Scientist: A phenylalanine stands out at this site, the only aromatic residue its loops contribute. It belongs to our target, a sigma-70 family RNA polymerase sigma factor from Flavobacteriaceae: MVSKLKRSATISELLSLVVDKDDELAFSKLFKMLWQPLYVKAFNLLQSESIAEDVVQEIWVDFWNRRKTIKNENLEAYLFQAVTYKSYKELRDTKFTTSQLEVLEQIPAQEIEDNQIHYLEATKNRIDTVLDALPERCKEVFVLSRYHGMKNADISQELDISKRSVESYISRALKAIKENLVYFFVLIFFLK

The starting design is an 87-residue minibinder with three helices: DDIKKDLDKALAKYFELGKYFIKILDDDDDDDEIIQAFHILIQILLKALEILEKDKDDSEENKKMKRFLKVMIKIAYILYKIFPPPD

Modelled complex:
Amino acid sequence: MVSKLKRSATISELLSLVVDKDDELAFSKLFKMLWQPLYVKAFNLLQSESIAEDVVQEIWVDFWNRRKTIKNENLEAYLFQAVTYKSYKELRDTKFTTSQLEVLEQIPAQEIEDNQIHYLEATKNRIDTVLDALPERCKEVFVLSRYHGMKNADISQELDISKRSVESYISRALKAIKENLVYFFVLIFFLK
Amino acid sequence: DDIKKDLDKALAKYFELGKYFIKILDDDDDDDEIIQAFHILIQILLKALEILEKDKDDSEENKKMKRFLKVMIKIAYILYKIFPPPD
């Protein structure tokens, strides 16, 4: 307990040196004190050592560049919020490469038709079963949105319903699929 | 041997992601986390496939593992496409 209060006071003192005097030694001490907790947070979100290291490094670079404008008196809270934000941004911004898309789109049917194809068919059949249990309008909107790639505005115009109704139907369909398929997916992927 | 160790590391991350998946399933209405979890899963599976494609071992065991990964990637991608970002 005393060490936690002393640590917080030490961090505040080092922060003042970084902000007021551009003290690079104080910055290095803050980095060494806080690196591991920030890395653990990033890794728990990203599940990648290299990406987590990159996120933490970027946060320290950003902190140094913005040190004069930081309004939060609690550096630890500021950096943990930054790790969380950058980790979610990294996940959202990651795109499949051209070679990854080729794998995703071009799995040969001949190589999939072995004894292991039944998992793919079971997944498709489960999706169909869930969709068939939905009201007809809900299923229709979902099929137009997800299988035909129609934007909500175009579905709204095509079916002569409000965009809010389109959004509501899609949300209802996704909830039903989530409740019935994500659990099934976990069983296929993690119990086999 | 180094290829086998890289595959074992990828599989370990795959099992840790499974624990993360179970945790986010307990939370209601968190589609962004589900989308991100599927994206990470596909990246892990594609990495495992890449490692096996670089392996010059043409054994039936390696061929079976490659086919298994391809099926798992396809299923994950179908599910991933169901949960696009909000419009």

How should I read each trial?

Colleague: Every structure and outcome here is computed, not measured. Each trial makes replacements in the binder and is compared with the parent, the best design so far.

Scientist: Does K70N/Y77Q reduce binding to the target?

Colleague: Yes, predicted binding falls. In the parent's third helix, K70 rests against target I107, while Y77 touches target L104 and hydrogen-bonds to E105. The variant cannot be placed reliably, so its contacts offer no explanation.

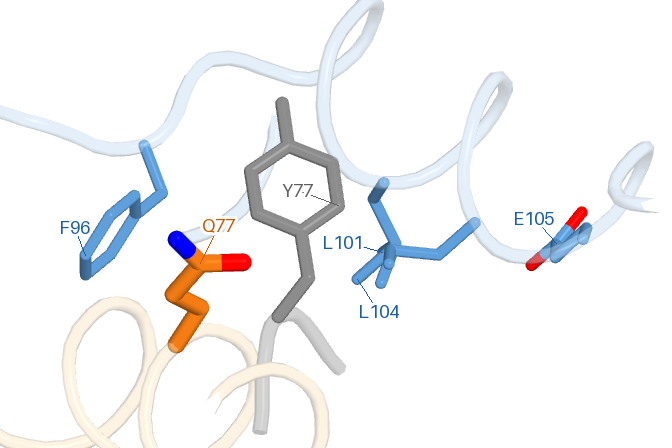
Y77Q near target L104 and E105, with the old side chain gray, the new one orange and target residues blue. These views use one predicted model apiece and draw its polar contacts as dashes; the text counts only contacts that most of the models share.

Scientist: Identify the impact of K13H/Y14F/V71Y on binding strength.

Colleague: Predicted strength is essentially unaffected, so the parent stays. In the first helix, H13 gains a hydrogen bond to the backbone of target N44, while F14 still touches target F189 but lacks the hydroxyl that bonded to its backbone. Y71 meets target Q116 as valine did. Gain and loss may cancel.

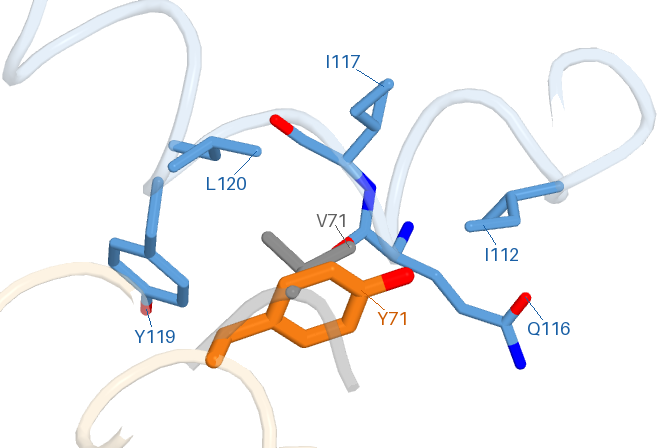
V71Y beside target I112, Q116 and Y119.

Scientist: Tell me what D29E/E33Q/R67N does to affinity.

Colleague: It leaves modelled affinity about the same, and the parent stays. Binder position 29, in a loop, only grazes target K178, and position 33 has no stable partner either way. N67 adds a hydrogen bond to target E113, but binder E60 now lies near that same acid, perhaps offsetting it.

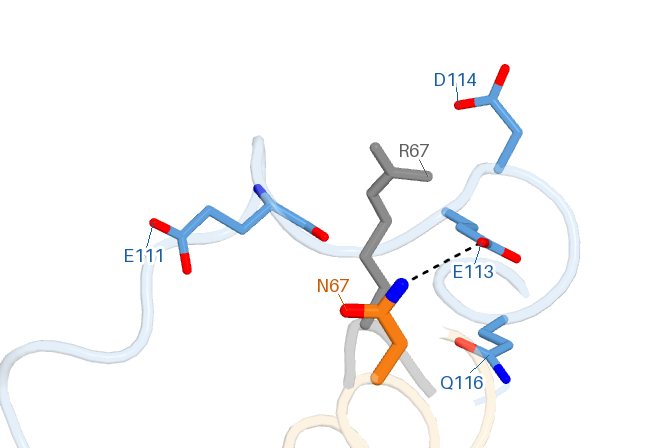
R67N near target E111, E113 and Q116.

Scientist: True or false: with L46F/K64E/Y77N, the binder no longer binds as well as the parent.

Colleague: False; it is predicted to bind about as well, and the parent stays. In the second helix, F46 covers the same target patch as leucine: F96, Q100, V103 and L104. The backbone of E64 bonds to target Q116, while N77 loses the bond to target E105, which seems dispensable in this combination.

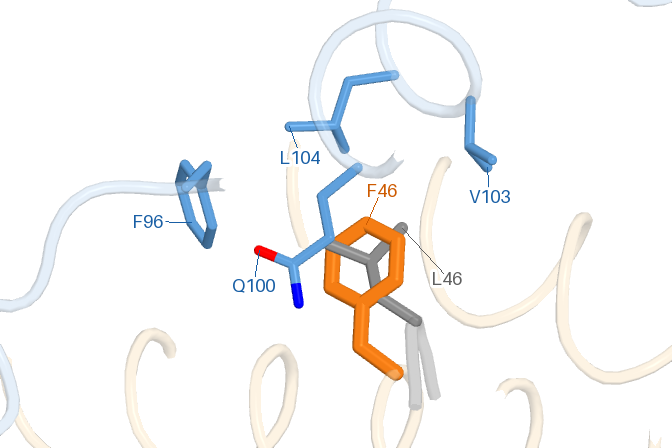
L46F against target F96, Q100, V103 and L104.

Scientist: Would the F68K/I82L variant bind better or worse than the parent?

Colleague: Far better, by prediction, and it becomes the parent. K68 keeps phenylalanine's contact with target K192 and adds packing and a hydrogen bond to the backbone of L191. L82, ending the third helix, retains the target pocket of I127, F142 and I177 and also reaches Y147, perhaps because leucine branches farther out. Either replacement could be responsible.

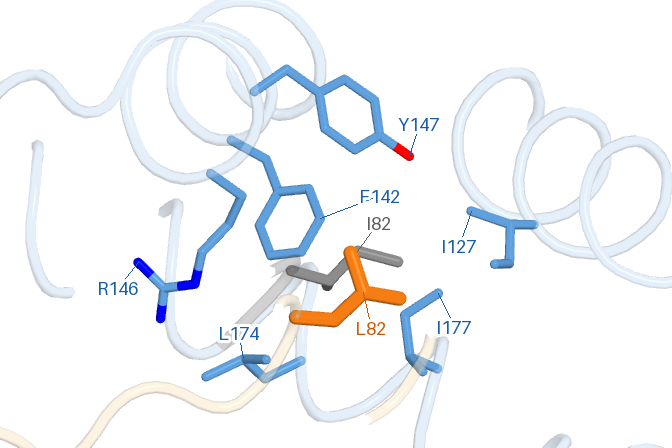
I82L among target I127, F142, Y147 and I177.

Scientist: Does P86L reduce binding?

Colleague: No, predicted binding holds, and the parent is kept. Neither residue makes a lasting target contact from the binder's tail in this comparison, so the extra hydrophobic surface probably has nothing to bury against.

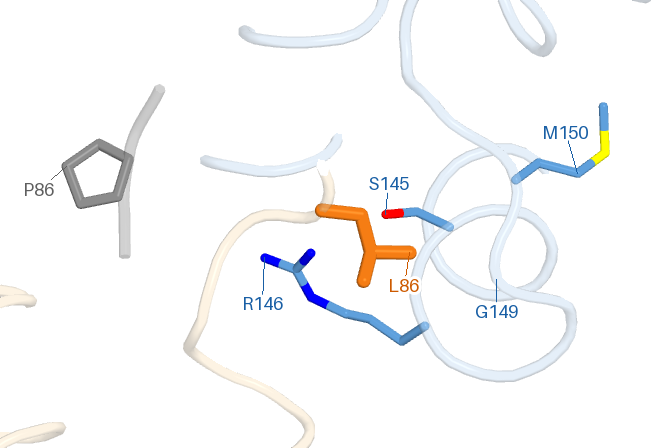
P86L near target R146 and G149, with the old binder laid onto the new pose.

Scientist: What is the impact of R67S on binding strength?

Colleague: Predicted strength increases, giving a new parent. In the third helix, arginine formed a salt bridge with target E113. Serine instead nestles against E113 and hydrogen-bonds to its backbone and to target Q116. A small polar side chain seems to let the helix sit closer, and binder K70 now lies against target E111.

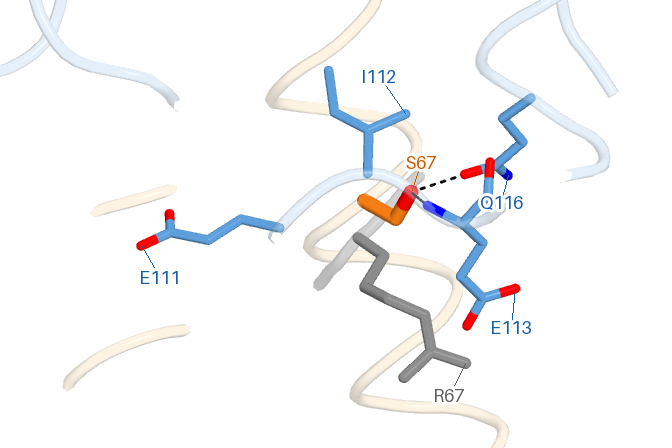
R67S beside target E113 and Q116.

Scientist: Tell me what F21D/I42F/K70H does to affinity.

Colleague: It lowers predicted affinity sharply, so we keep the parent. Binder F21 lay against target F185, whereas aspartate finds no partner. H70 keeps target I107 but loses the salt bridge to E111, and F42 touches target F96 and L104 as isoleucine did. Losing the aromatic contact is a plausible cause, though it isn't isolated.

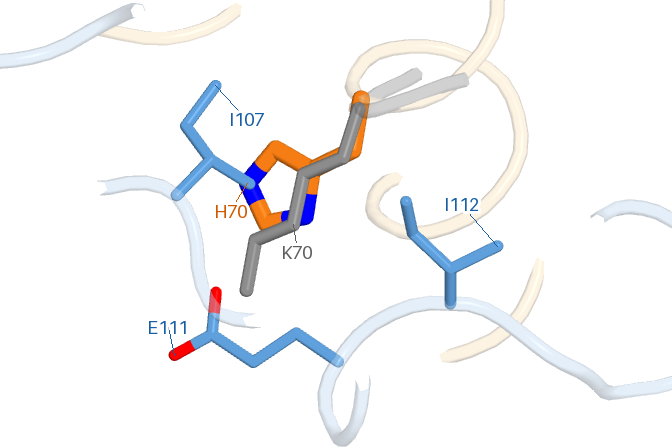
K70H near target I107 and E111.

Scientist: True or false: with K70L/I75W, the binder no longer matches the parent.

Colleague: True, it is expected to bind less well and is dropped. L70 gives up the salt bridge to target E111 but adds contact with I112. W75 leaves target Y119 and L120 for F184 and F185, suggesting that the large ring doesn't fit isoleucine's space.

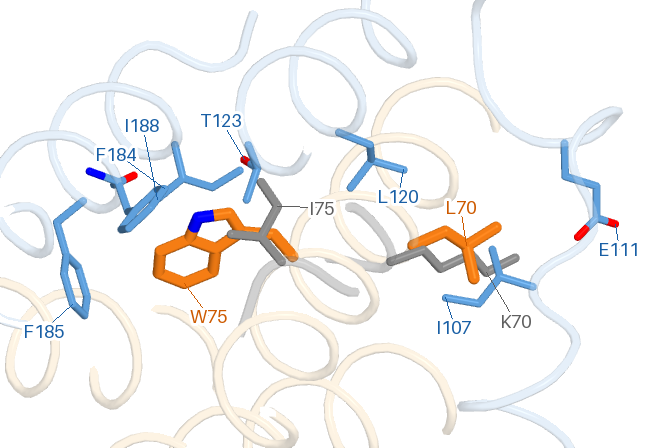
I75W and K70L with target I107, E111, L120, F184 and F185.

Scientist: Would H39W/S67M/Y77M bind better or worse?

Colleague: Worse in the predictions, so the parent stands. W39 loses histidine's hydrogen bonds to the backbone of target L91 and T94. M67 loses serine's bonds to target E113 and Q116, and M77 loses the bond to target E105. The new hydrophobic contacts apparently don't compensate.

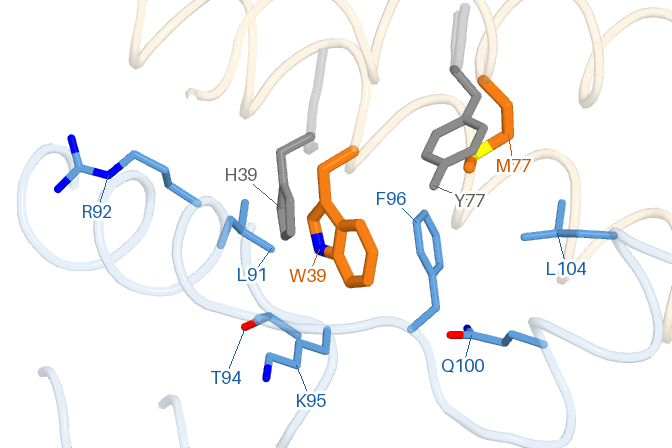
H39W and Y77M near target L91, T94, F96 and L104.

Scientist: Does K68L/Y80V/P86S reduce binding?

Colleague: Yes, predicted binding drops steeply, and the parent remains. L68 still touches target L191 but cannot hydrogen-bond to its backbone as lysine did. V80 no longer reaches target F96, and S86 loses the contact that proline makes with target G149 in this parent. Any of these losses could contribute.

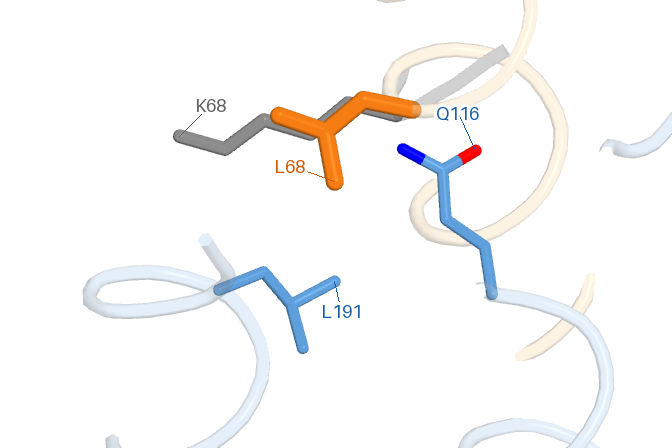
K68L between target Q116 and L191.

Scientist: Identify the impact of K68R/L79F.

Colleague: Computed binding strength decreases, so neither is kept. R68 hydrogen-bonds to target Q116 and the backbone of I188 and L191, but binder S67 loses its bond to Q116. F79 keeps target I127 while trading F184 for T123 and L181. Bulkier side chains may disturb the fit despite their new contacts.

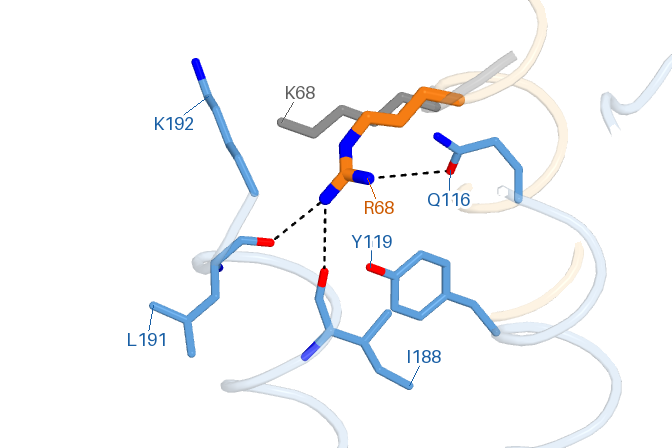
K68R near target Q116, I188 and L191.

Scientist: What does I22E do to affinity?

Colleague: It lowers predicted affinity and is set aside. In the first helix, isoleucine leans on target F185, while glutamate makes no stable contact. An aromatic face is probably a poor partner for an acid that prefers water.

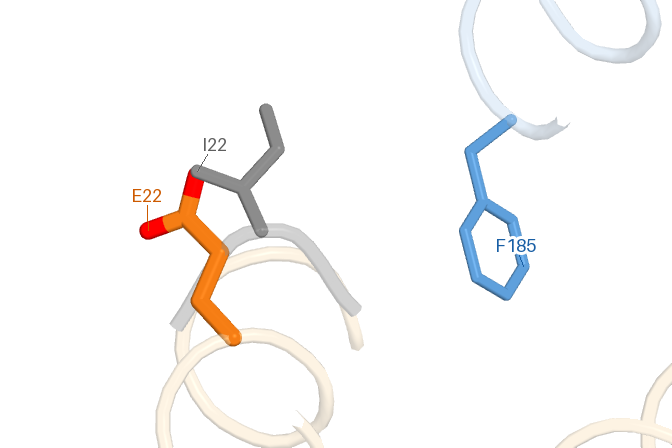
I22E beside target F185.

Scientist: True or false: with L41H/L82I, the binder no longer binds as well.

Colleague: True, modelled binding weakens, and the parent stays. The more polar H41 loses leucine's contacts with target I188 and F189, and I82 no longer reaches target Y147. That fits a preference for leucine at 82, but again a second replacement prevents a clean test.

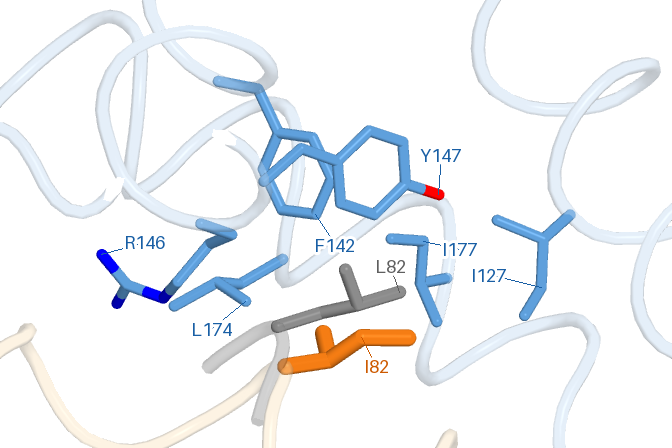
L82I among target I127, F142, Y147 and I177.

Scientist: Would Q36A/H39E/K70L bind better or worse than the parent?

Colleague: Better, as predicted, so it becomes the parent. In the second helix, the small A36 fits against target K89 and R92, and E39 trades histidine's backbone bonds for a salt bridge with R92. L70 keeps target I107 and E111 without a salt bridge. Binder K13 also gains a hydrogen bond to target Y88. An acid seems to suit this basic patch, though the credit can't be divided.

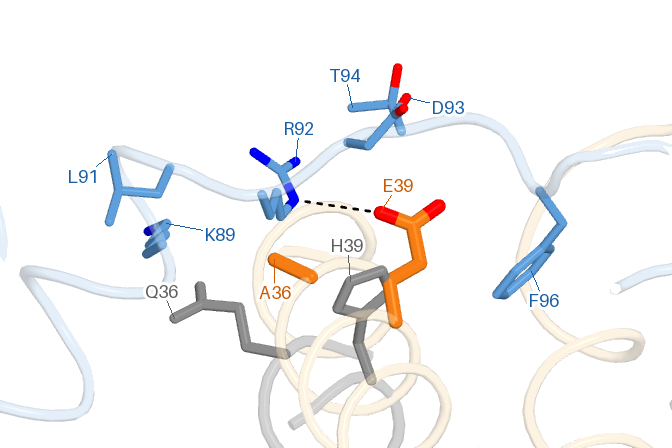
H39E and Q36A near target K89, R92 and T94.

Scientist: Does Y20W/A37E/E39D reduce binding?

Colleague: Yes, predicted binding falls a long way, and we keep the parent. Binder Y20 lay among target Y78, Q81, A82 and Y85, and A37 also touched Y85; neither replacement holds those contacts. D39 loses the salt bridge to target R92. Tryptophan and glutamate may be too large for their places, and aspartate too short.

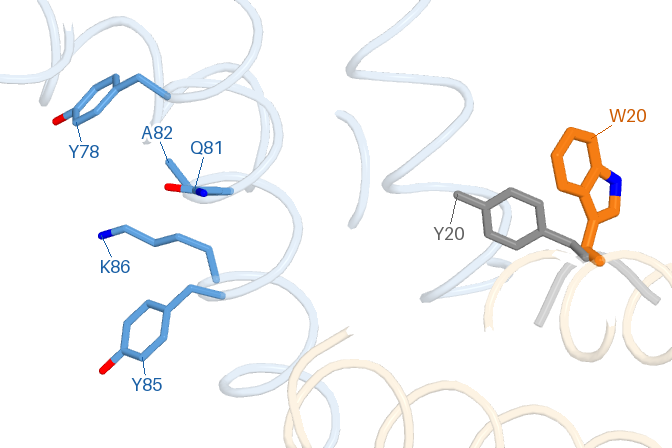
Y20W near target Y78, Q81, A82 and Y85.

Scientist: Identify the impact of I22Y/E33Q/K74W.

Colleague: Predicted strength decreases, so the parent stays. Y22 loses isoleucine's contacts with target F185 and F189; as with glutamate, a more polar replacement fails to hold F185. Neutral Q33 loses the salt bridge that E33 now makes with target K89. W74 adds target K124 to I107 and L120, apparently without making up the difference.

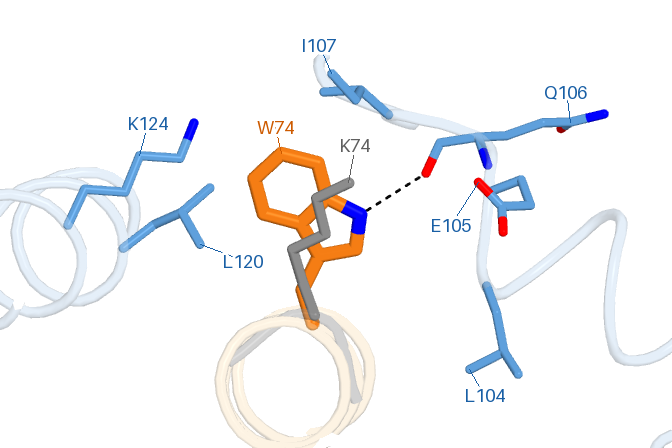
K74W near target I107, L120 and K124.

Scientist: Tell me what M72L does to affinity.

Colleague: It lowers computed affinity and is not kept. Both residues touch target I188 and L191, so local contacts don't explain it. Farther off, binder K13 loses its bond to target Y88, and binder L17 leaves target T84 and Y85, possibly reflecting a shifted fit.

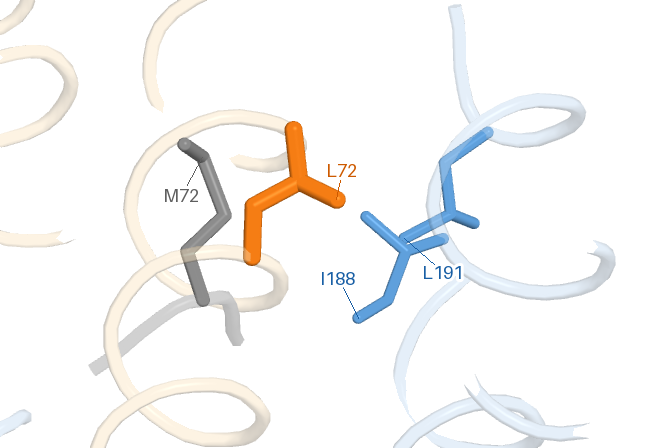
M72L against target I188 and L191.

Scientist: Which design is best overall?

Colleague: The one carrying Q36A/H39E/R67S/F68K/K70L/I82L, predicted to bind far better than the start, with a confidently modelled interface: DDIKKDLDKALAKYFELGKYFIKILDDDDDDDEIIAAFEILIQILLKALEILEKDKDDSEENKKMKSKLLVMIKIAYILYKLFPPPD

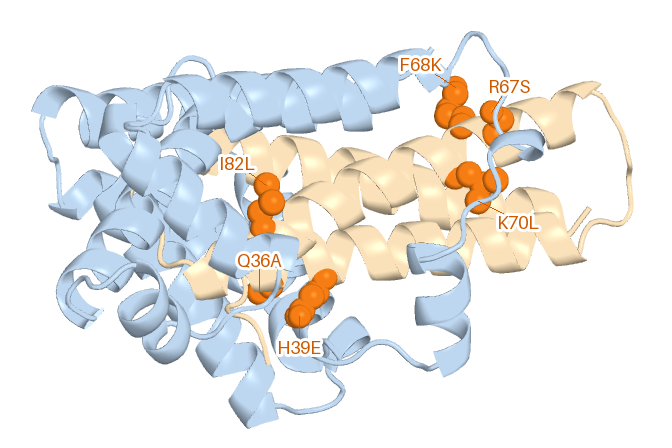
The final complex, with the target pale blue, the binder pale orange and side chains that differ from the start as orange spheres.

Scientist: So what does this target want from a binder?

Colleague: The predictions favor a broad, closely fitted hydrophobic surface. Binder F21, I22 and L41 cover target F185 and F189, while M72 and I75 meet target I188. Binder L82 fills the pocket by target F142 and Y147, binder I42, L46 and Y80 surround target F96, and binder Y20 and A37 lie against target Y85.

Around that core, they favor glutamates at binder 33 and 39 facing target K89 and R92, a small hydrogen-bonding serine at 67, and a lysine at 68 beside target L191.

They disfavor glutamate at 22 and even the mild change to leucine at 72. With less certainty, since these came in combinations, they argue against polar residues at 21 and 41, larger rings at 20, 22, 75 and 79, and a shorter acid at 39.